# Side-chain replacements in a minibinder against a Lachnospiraceae Abi family protein

The target was an Abi family protein from Lachnospiraceae.

Target sequence: MQTPKKFSSFSDQVFWISDEKGIKIKDREYAEEMLRQIGYFPLMGGYKHLFRISNTKKYKVGTSFEEIVSLYKFDAELRELFFKYLLQIERQMRSLMSYYFTEMYGTVSICSH

Starting binder sequence: DLELVRELAREVLRARREYEAEVAALSDDDDDDDDRDTRRDRFQAQLDRFASSPPIRPYFRTVKQLIDAALDDDDDDDDD

A model of the two together, with the target as the first chain:
Amino acid sequence: MQTPKKFSSFSDQVFWISDEKGIKIKDREYAEEMLRQIGYFPLMGGYKHLFRISNTKKYKVGTSFEEIVSLYKFDAELRELFFKYLLQIERQMRSLMSYYFTEMYGTVSICSH
Amino acid sequence: DLELVRELAREVLRARREYEAEVAALSDDDDDDDDRDTRRDRFQAQLDRFASSPPIRPYFRTVKQLIDAALDDDDDDDDD
């Protein structure tokens, strides 16, 4: 069992990340704030496979917690971008489909399609 | 519309550039090739995750083609 049963403080979580996981912490206060805002499991569990040496549970040498946070922020921004633009694209596609359906009936006489 | 897909690709590339710049500021210069490959793999993994989403799947090839073309054009500009 590698996951501690309880992380009673964010300072304890930072220590666990640095000491047990071997992940560099360049800015301790920033790390505690990110753990408070986002949570340990979204950060440490969501991206572990991208930062570990293949087929191991060891993190790549030089991995920093700030890198993991940067990837989290990037992933969140990607989600926002895709939802924003795909919603607009879907609305345009529905409008175009409706337009071509109407044009089909009006242009080529009453041919069912 | 193709223009909205192009706008999405440009915004994804901007977000990637911000991410890579932020991470490059955290790294030493000595690990550039391995770090670049690692960042590219992480970017690709997240893009692939969104590409599996049903709302995105019909446009995934076009978005990826535009991103890949831009990355080929910007290889010199993507240096740390």

All structures and binding effects described here were computed, and none was measured.

## Q46L and P54M

In the starting binder, which served as the initial reference, Q46 in helix 2 only grazed target Y47, L50, L71, D75 and L78, and loop residue P54 had no steady contact. Replacing both gave a large predicted gain. L46 packed against target F74, D75 and L78, and M54 reached target L86. Both probably buried more nonpolar surface, although their contributions were not separated. This mutant became the reference.

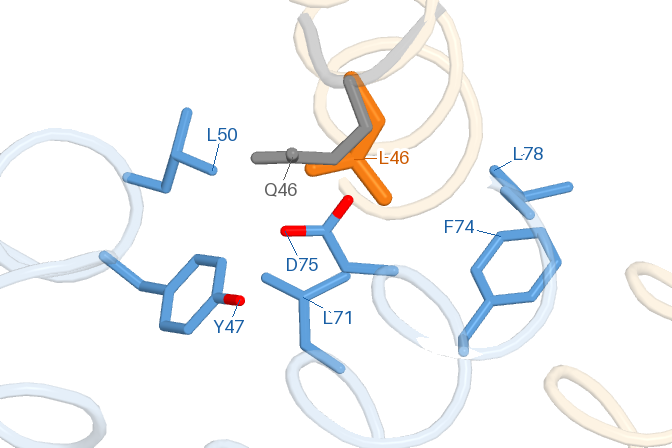
Q46L near target F74, D75 and L78, with the old side chain gray, the new one orange and target residues blue. Only one of the repeated predictions is pictured each time, with dashes for its possible hydrogen bonds; the discussion ignores those that don't recur across predictions.

## E7M, R14H and R16V

In helix 1, E7 hydrogen-bonded to target Y85, R14 formed a salt bridge with target E77, and R16 lay against target F74. Predicted affinity was much lower for the mutant. M7 and V16 still touched their partners, but the hydrogen bond from position 7 and the salt bridge were gone. No single replacement could be blamed.

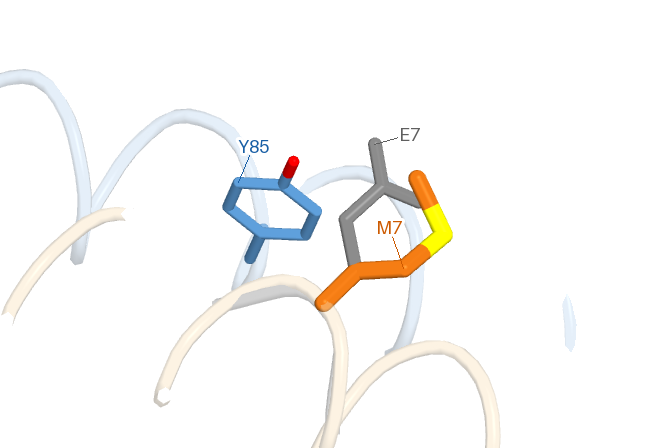
E7M beside target Y85.

## R14N and A15K

This mutant replaced R14, the partner of target E77, and A15, which rested on target F74 and E77. Predicted binding was essentially unchanged, and the reference was kept. N14 made no steady contact, while K15 extended to target L81. Either the salt bridge mattered little or the lysine offset its loss.

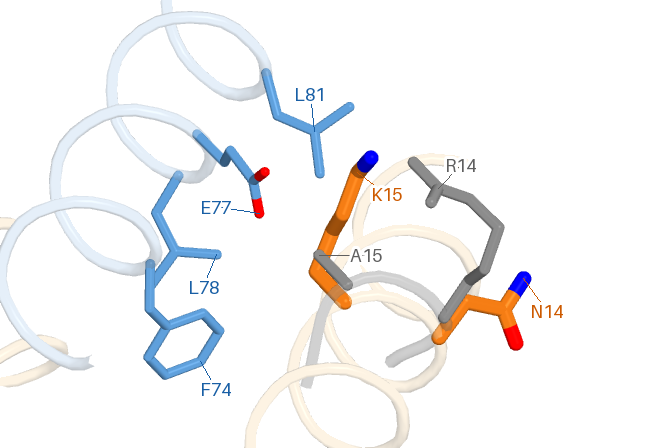
R14N and A15K near target F74, E77 and L81.

## L4R and L8Y

Binder L4 packed against target Y85, Q88 and I89, and L8 against target L81, F82 and Y85. By the model, the mutant was far less likely to bind. It could not be placed reliably on the target, perhaps because a charge and a bulky ring suited this largely nonpolar patch poorly.

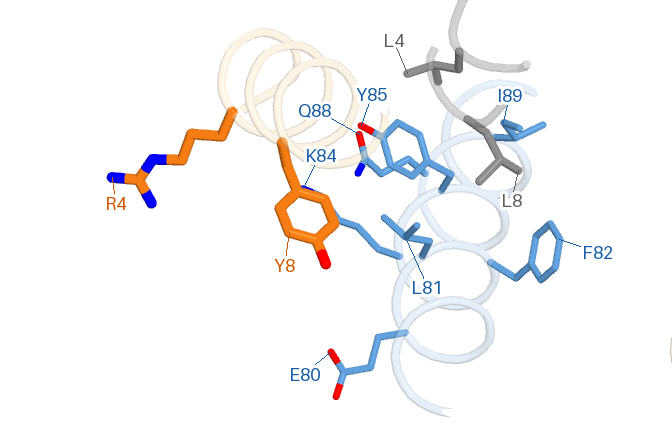
L4R and L8Y near target L81, Y85 and I89, with the mutant overlaid on the reference pose.

## L4V and F50D

Here L4, beside target Y85, Q88 and I89, was replaced along with F50, which lay on target R79 and F82. Predicted binding was reduced. The shorter V4 no longer reached target Q88, and D50 kept its neighbors but brought a negative charge close to target D75. Lost packing, repulsion or both may have contributed.

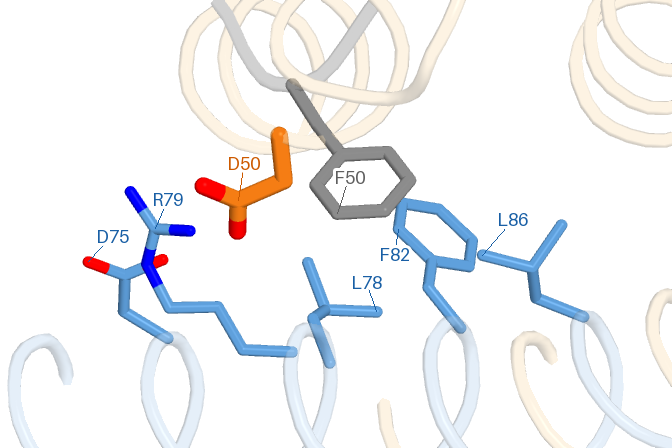
F50D near target D75, R79 and F82.

## R42I and Y59F

R42 in helix 2 hydrogen-bonded to the backbone of target L50, paired with target E67 and packed against target L50, F51 and L71. Y59 in helix 3 touched target I89 and M93. The result was a predicted loss. I42 retained the packing but could form neither polar interaction, a plausible cost, and F59 had no steady contact.

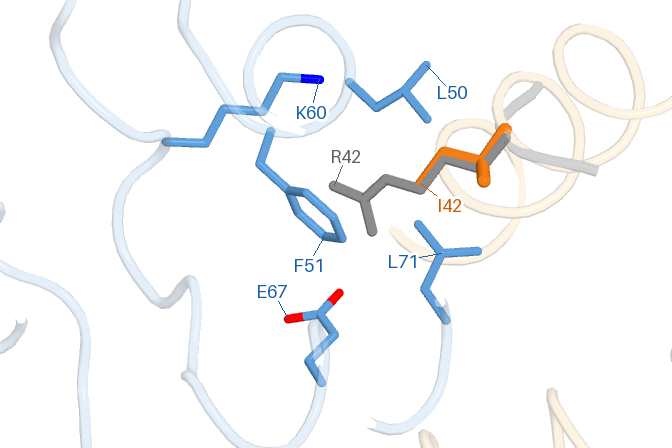
R42I among target L50, F51, E67 and L71.

## D29R, I56H and Y59F

Binder loop residues D29 and I56 lacked steady contacts in the reference, while Y59 touched target I89 and M93. Predicted affinity was higher, and all three replacements entered the reference. H56 packed against target I89, E90 and M93, F59 touched I89, and R29 remained unengaged. Elsewhere, binder E11 gained a salt bridge with target K84 and a hydrogen bond to Y85. The added contacts offered a likely explanation, though no replacement was isolated.

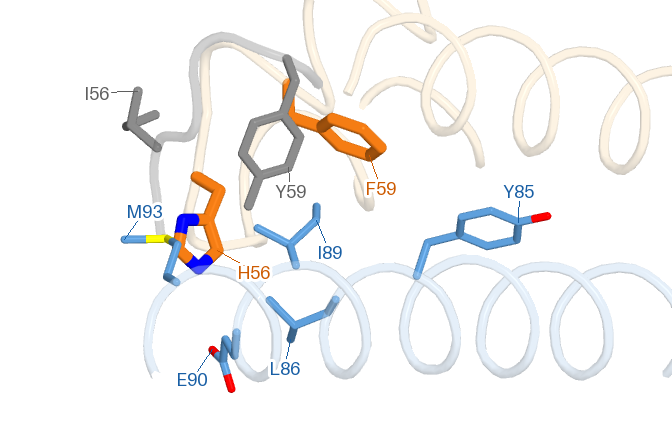
I56H and Y59F near target I89, E90 and M93, with the earlier binder overlaid on the new pose.

## E11F, R14N and R16I

Binder E11 now engaged target L81, K84 and Y85, while R14 paired with target E77 and R16 touched F74. Replacing all three caused a large predicted loss, and no dependable complex emerged. Because R14N had been tolerated earlier, the removal of the E11 carboxylate or of R16 was the likelier cause.

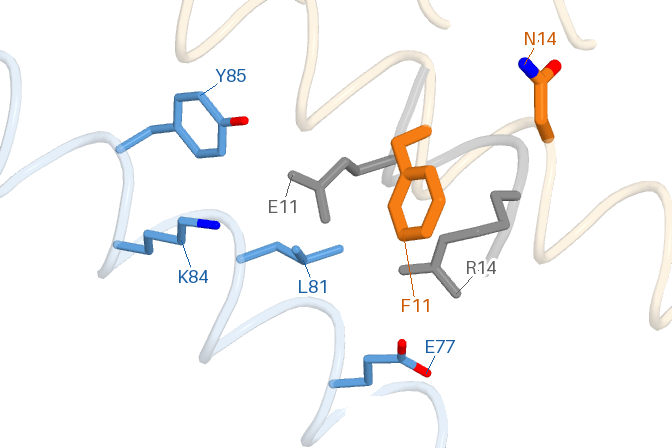
E11F and R14N near target E77, K84 and Y85, with the mutant overlaid on the reference pose.

## E11W, V12L and R16L

This mutant altered E11 and R16, the partners of target K84 and F74, together with V12, which sat on target L78. It was predicted to bind much worse, and its placement was uncertain. Tryptophan could not pair with K84, and larger side chains may have crowded the interface. Loss of R16 was also shared with two earlier, sharply weaker predictions.

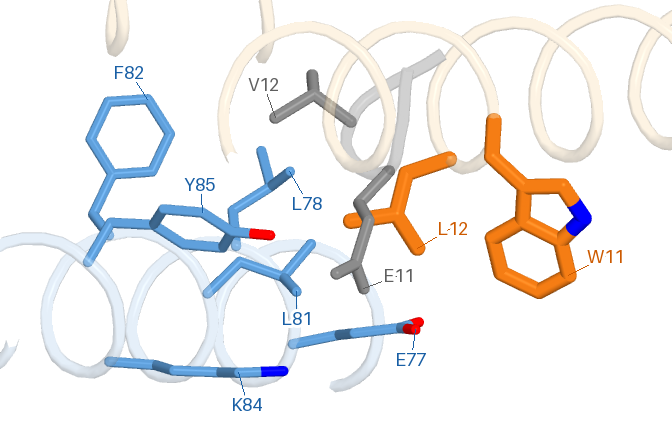
E11W and V12L near target L78, L81 and K84, with the mutant overlaid on the reference pose.

## L4K, L8K and R14M

Binder L4 and L8 flanked target Y85, also touching Q88 and L81 respectively, and R14 paired with target E77. Predicted binding was greatly reduced. The model settled on no reliable arrangement. Lysines would be costly to bury here and might also repel nearby target K84.

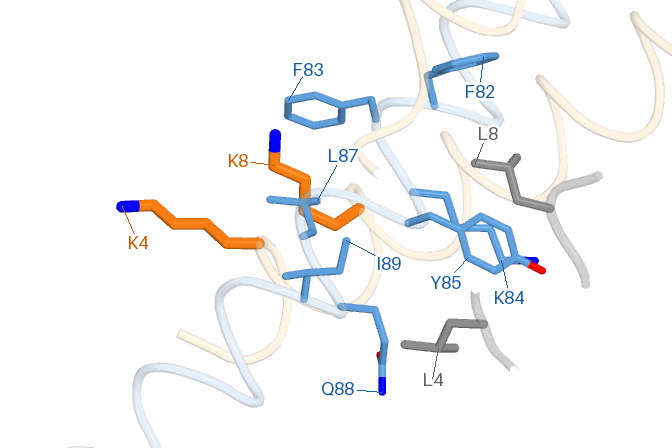
L4K and L8K near target K84, Y85 and Q88, with the mutant overlaid on the reference pose.

## R42Y, L46M and F59I

Binder R42 bonded to target L50 and E67, L46 packed against target F74, D75 and L78, and F59 touched target I89. The mutant had lower predicted affinity. M46 and I59 preserved their contacts, whereas Y42 packed against target Y47, L50 and L71 without the arginine's polar bonds. Those missing bonds, and the loss of binder E11's links to target K84 and Y85, probably contributed.

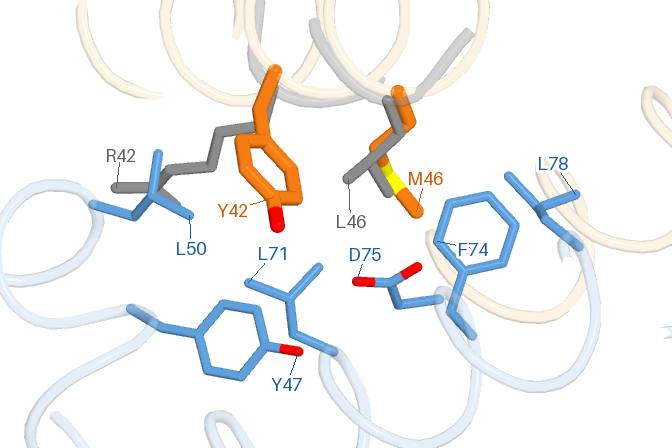
R42Y and L46M near target Y47, L50 and F74, with the reference binder overlaid on the new pose.

## E7D, S27A and F60L

Binder E7 hydrogen-bonded to target Y85, S27 brushed target K26, and F60 packed against target F82 and L86. No clear change in binding was predicted, so the reference stood. D7 lost the hydrogen bond, A27 remained marginal, and L60 kept both partners. Position 60 apparently did not require an aromatic ring.

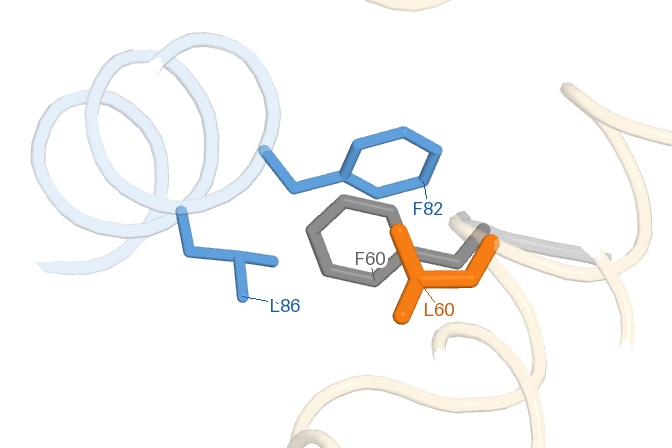
F60L beside target F82 and L86.

## L46M and R49L

In helix 2, L46 touched target F74, D75 and L78, and R49 formed a salt bridge with target D75 despite lying near target R79. The model made this mutant much less likely to bind. M46 lost F74, L49 only skimmed R79, and binder E11 lost its polar bonds. Leaving D75 without its charged partner may have been especially costly.

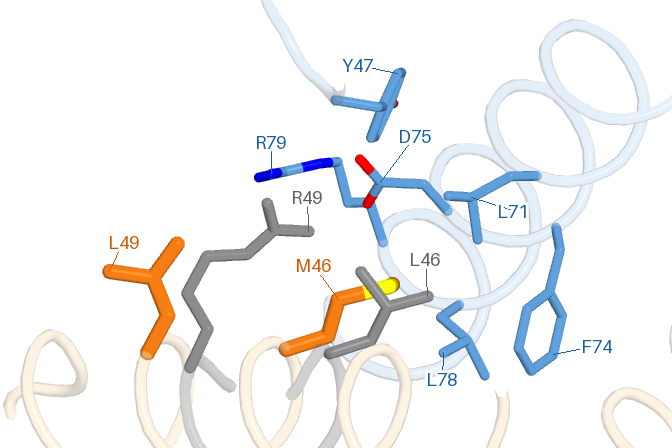
L46M and R49L near target F74, D75 and R79.

## Y19F and F50L

Binder Y19 lay against target S70, L71 and F74, and F50 against target L78, R79 and F82. Predicted affinity stayed about level, and neither replacement was adopted. Both new residues kept the same partners, suggesting that the hydroxyl at position 19 and the ring at position 50 were dispensable.

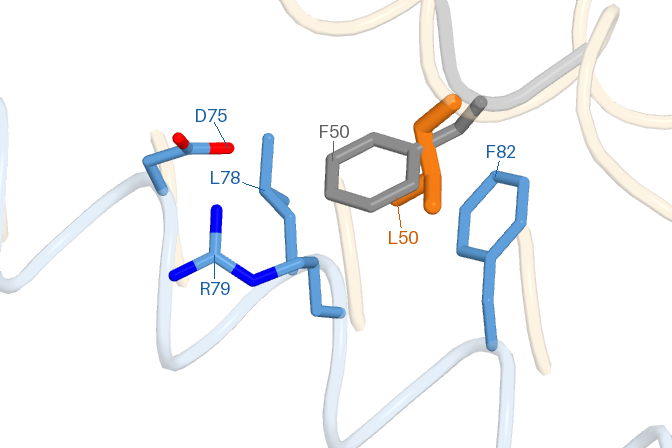
F50L near target L78, R79 and F82.

## E7R, R14N and F50E

Binder E7 bonded to target Y85, R14 paired with target E77, and F50 covered target L78, R79 and F82. The mutant was predicted to bind about as well as the reference, which was retained. R7 and N14 lost those polar bonds. E50 approached target D75 but kept the packing and formed a salt bridge with R79. Its extra length may have allowed a compensation that aspartate had not achieved.

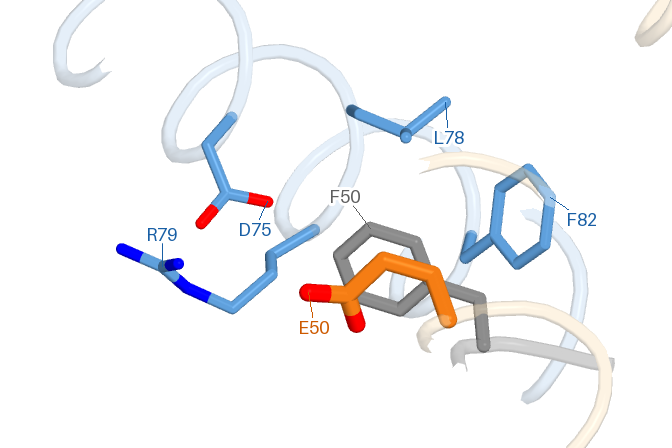
F50E near target D75, R79 and F82.

## L4I, Y19I and E22K

Along helix 1, L4 touched target Y85 and Q88, Y19 covered target S70, L71 and F74, and E22 hydrogen-bonded to S70. A large predicted loss followed. Without a trustworthy pose, the cause remained open: branched isoleucines may have fitted poorly, or the charge reversal may have disturbed the contact with S70.

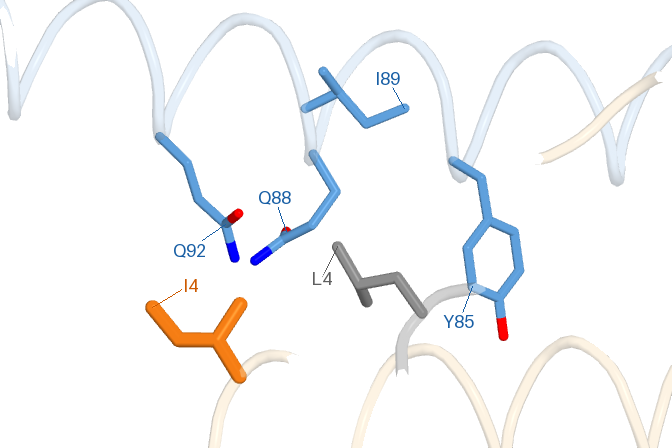
L4I near target Y85 and Q88, with the mutant overlaid on the reference pose.

## L8Y and F50I

Binder L8 packed against target L81 and Y85, and F50 against target L78, R79 and F82. Predicted binding was reduced. Both new residues kept those partners and Y8 added F82, so their own contacts did not explain the result. The bulkier tyrosine may have disturbed its surroundings, since binder E11 lost its polar bonds and M54 left target L86.

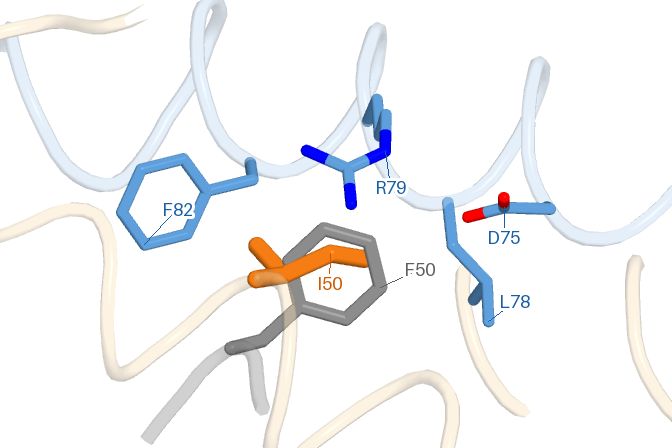
F50I near target L78, R79 and F82.

## A15Q and R49Y

Binder A15 rested on target F74 and E77, and R49 paired with target D75. Predicted affinity was far lower. Q15 kept its neighbors, but Y49 made no steady contact, and binder E11 again lost its polar bonds. Since position 15 had tolerated lysine, removal of the R49 salt bridge was the more probable cause.

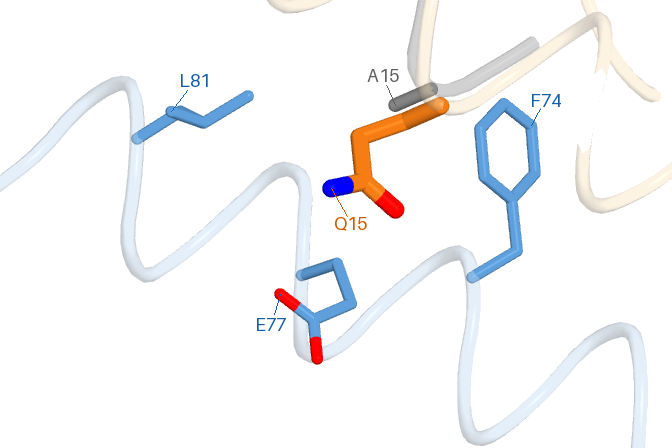
A15Q near target F74, E77 and L81.

## R42Y and F59M

Binder R42 made polar bonds to target L50 and E67, and F59 touched target I89. This mutant was predicted to bind worse. Its pose shifted, with Y42 against target Y47, L50 and L71 and M59 against I89 and M93. The polar bonds of both position 42 and binder E11 disappeared, and packing apparently did not make up for them.

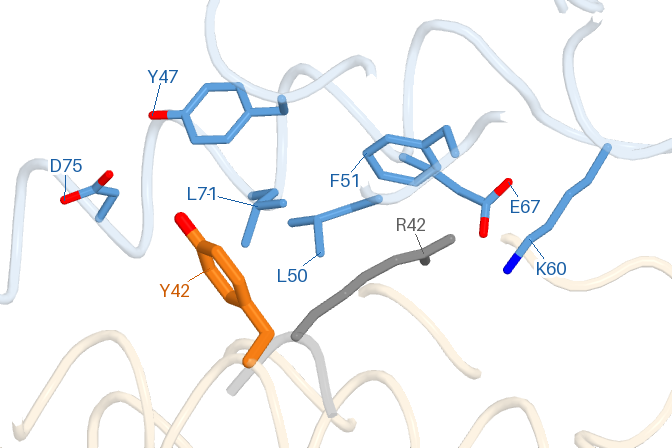
R42Y near target Y47, L50, E67 and L71.

## What the predictions favored for this target

The best design carried D29R, Q46L, P54M, I56H and Y59F. It had a confidently modelled interface and much higher predicted affinity than the starting binder.

Final binder sequence: DLELVRELAREVLRARREYEAEVAALSDRDDDDDDRDTRRDRFQALLDRFASSMPHRPFFRTVKQLIDAALDDDDDDDDD

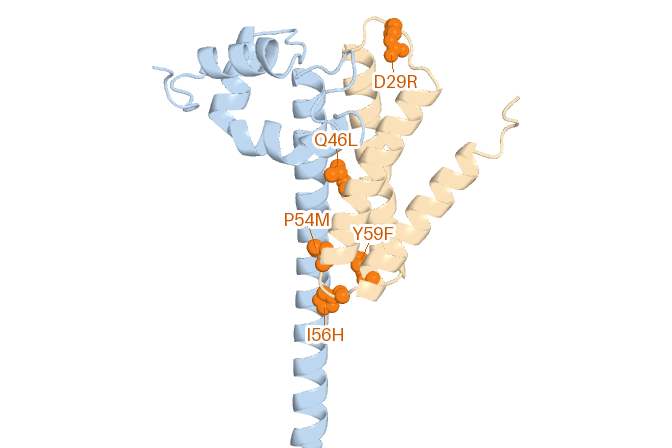
The final complex, with the target pale blue, the binder pale orange and side chains that differ from the start as orange spheres.

The predictions favored nonpolar coverage of target F74, L78, L81, F82, Y85, L86 and I89. Leucines suited binder positions 4, 8 and 46, methionine suited 54, and H56 with F59 extended the interface around target I89. Every mutant that altered L4 or L8 lost predicted affinity, most sharply in sets that introduced a positive charge or L4I.

Certain charged binder residues also appeared worth keeping: R42 for target E67 and the L50 backbone, R49 for target D75, and E11 for target K84 and Y85. R16, beside target F74, was likewise replaced only in mutants with large predicted losses. The predictions argued against exchanging these four for nonpolar or aromatic side chains.

Binder positions 7, 14, 15 and 60 tolerated some variation, position 19 accepted phenylalanine, and position 50 accepted leucine or glutamate, although mutants with aspartate or isoleucine there were predicted to bind worse. Because every mutant combined replacements, all of these preferences remained inferences.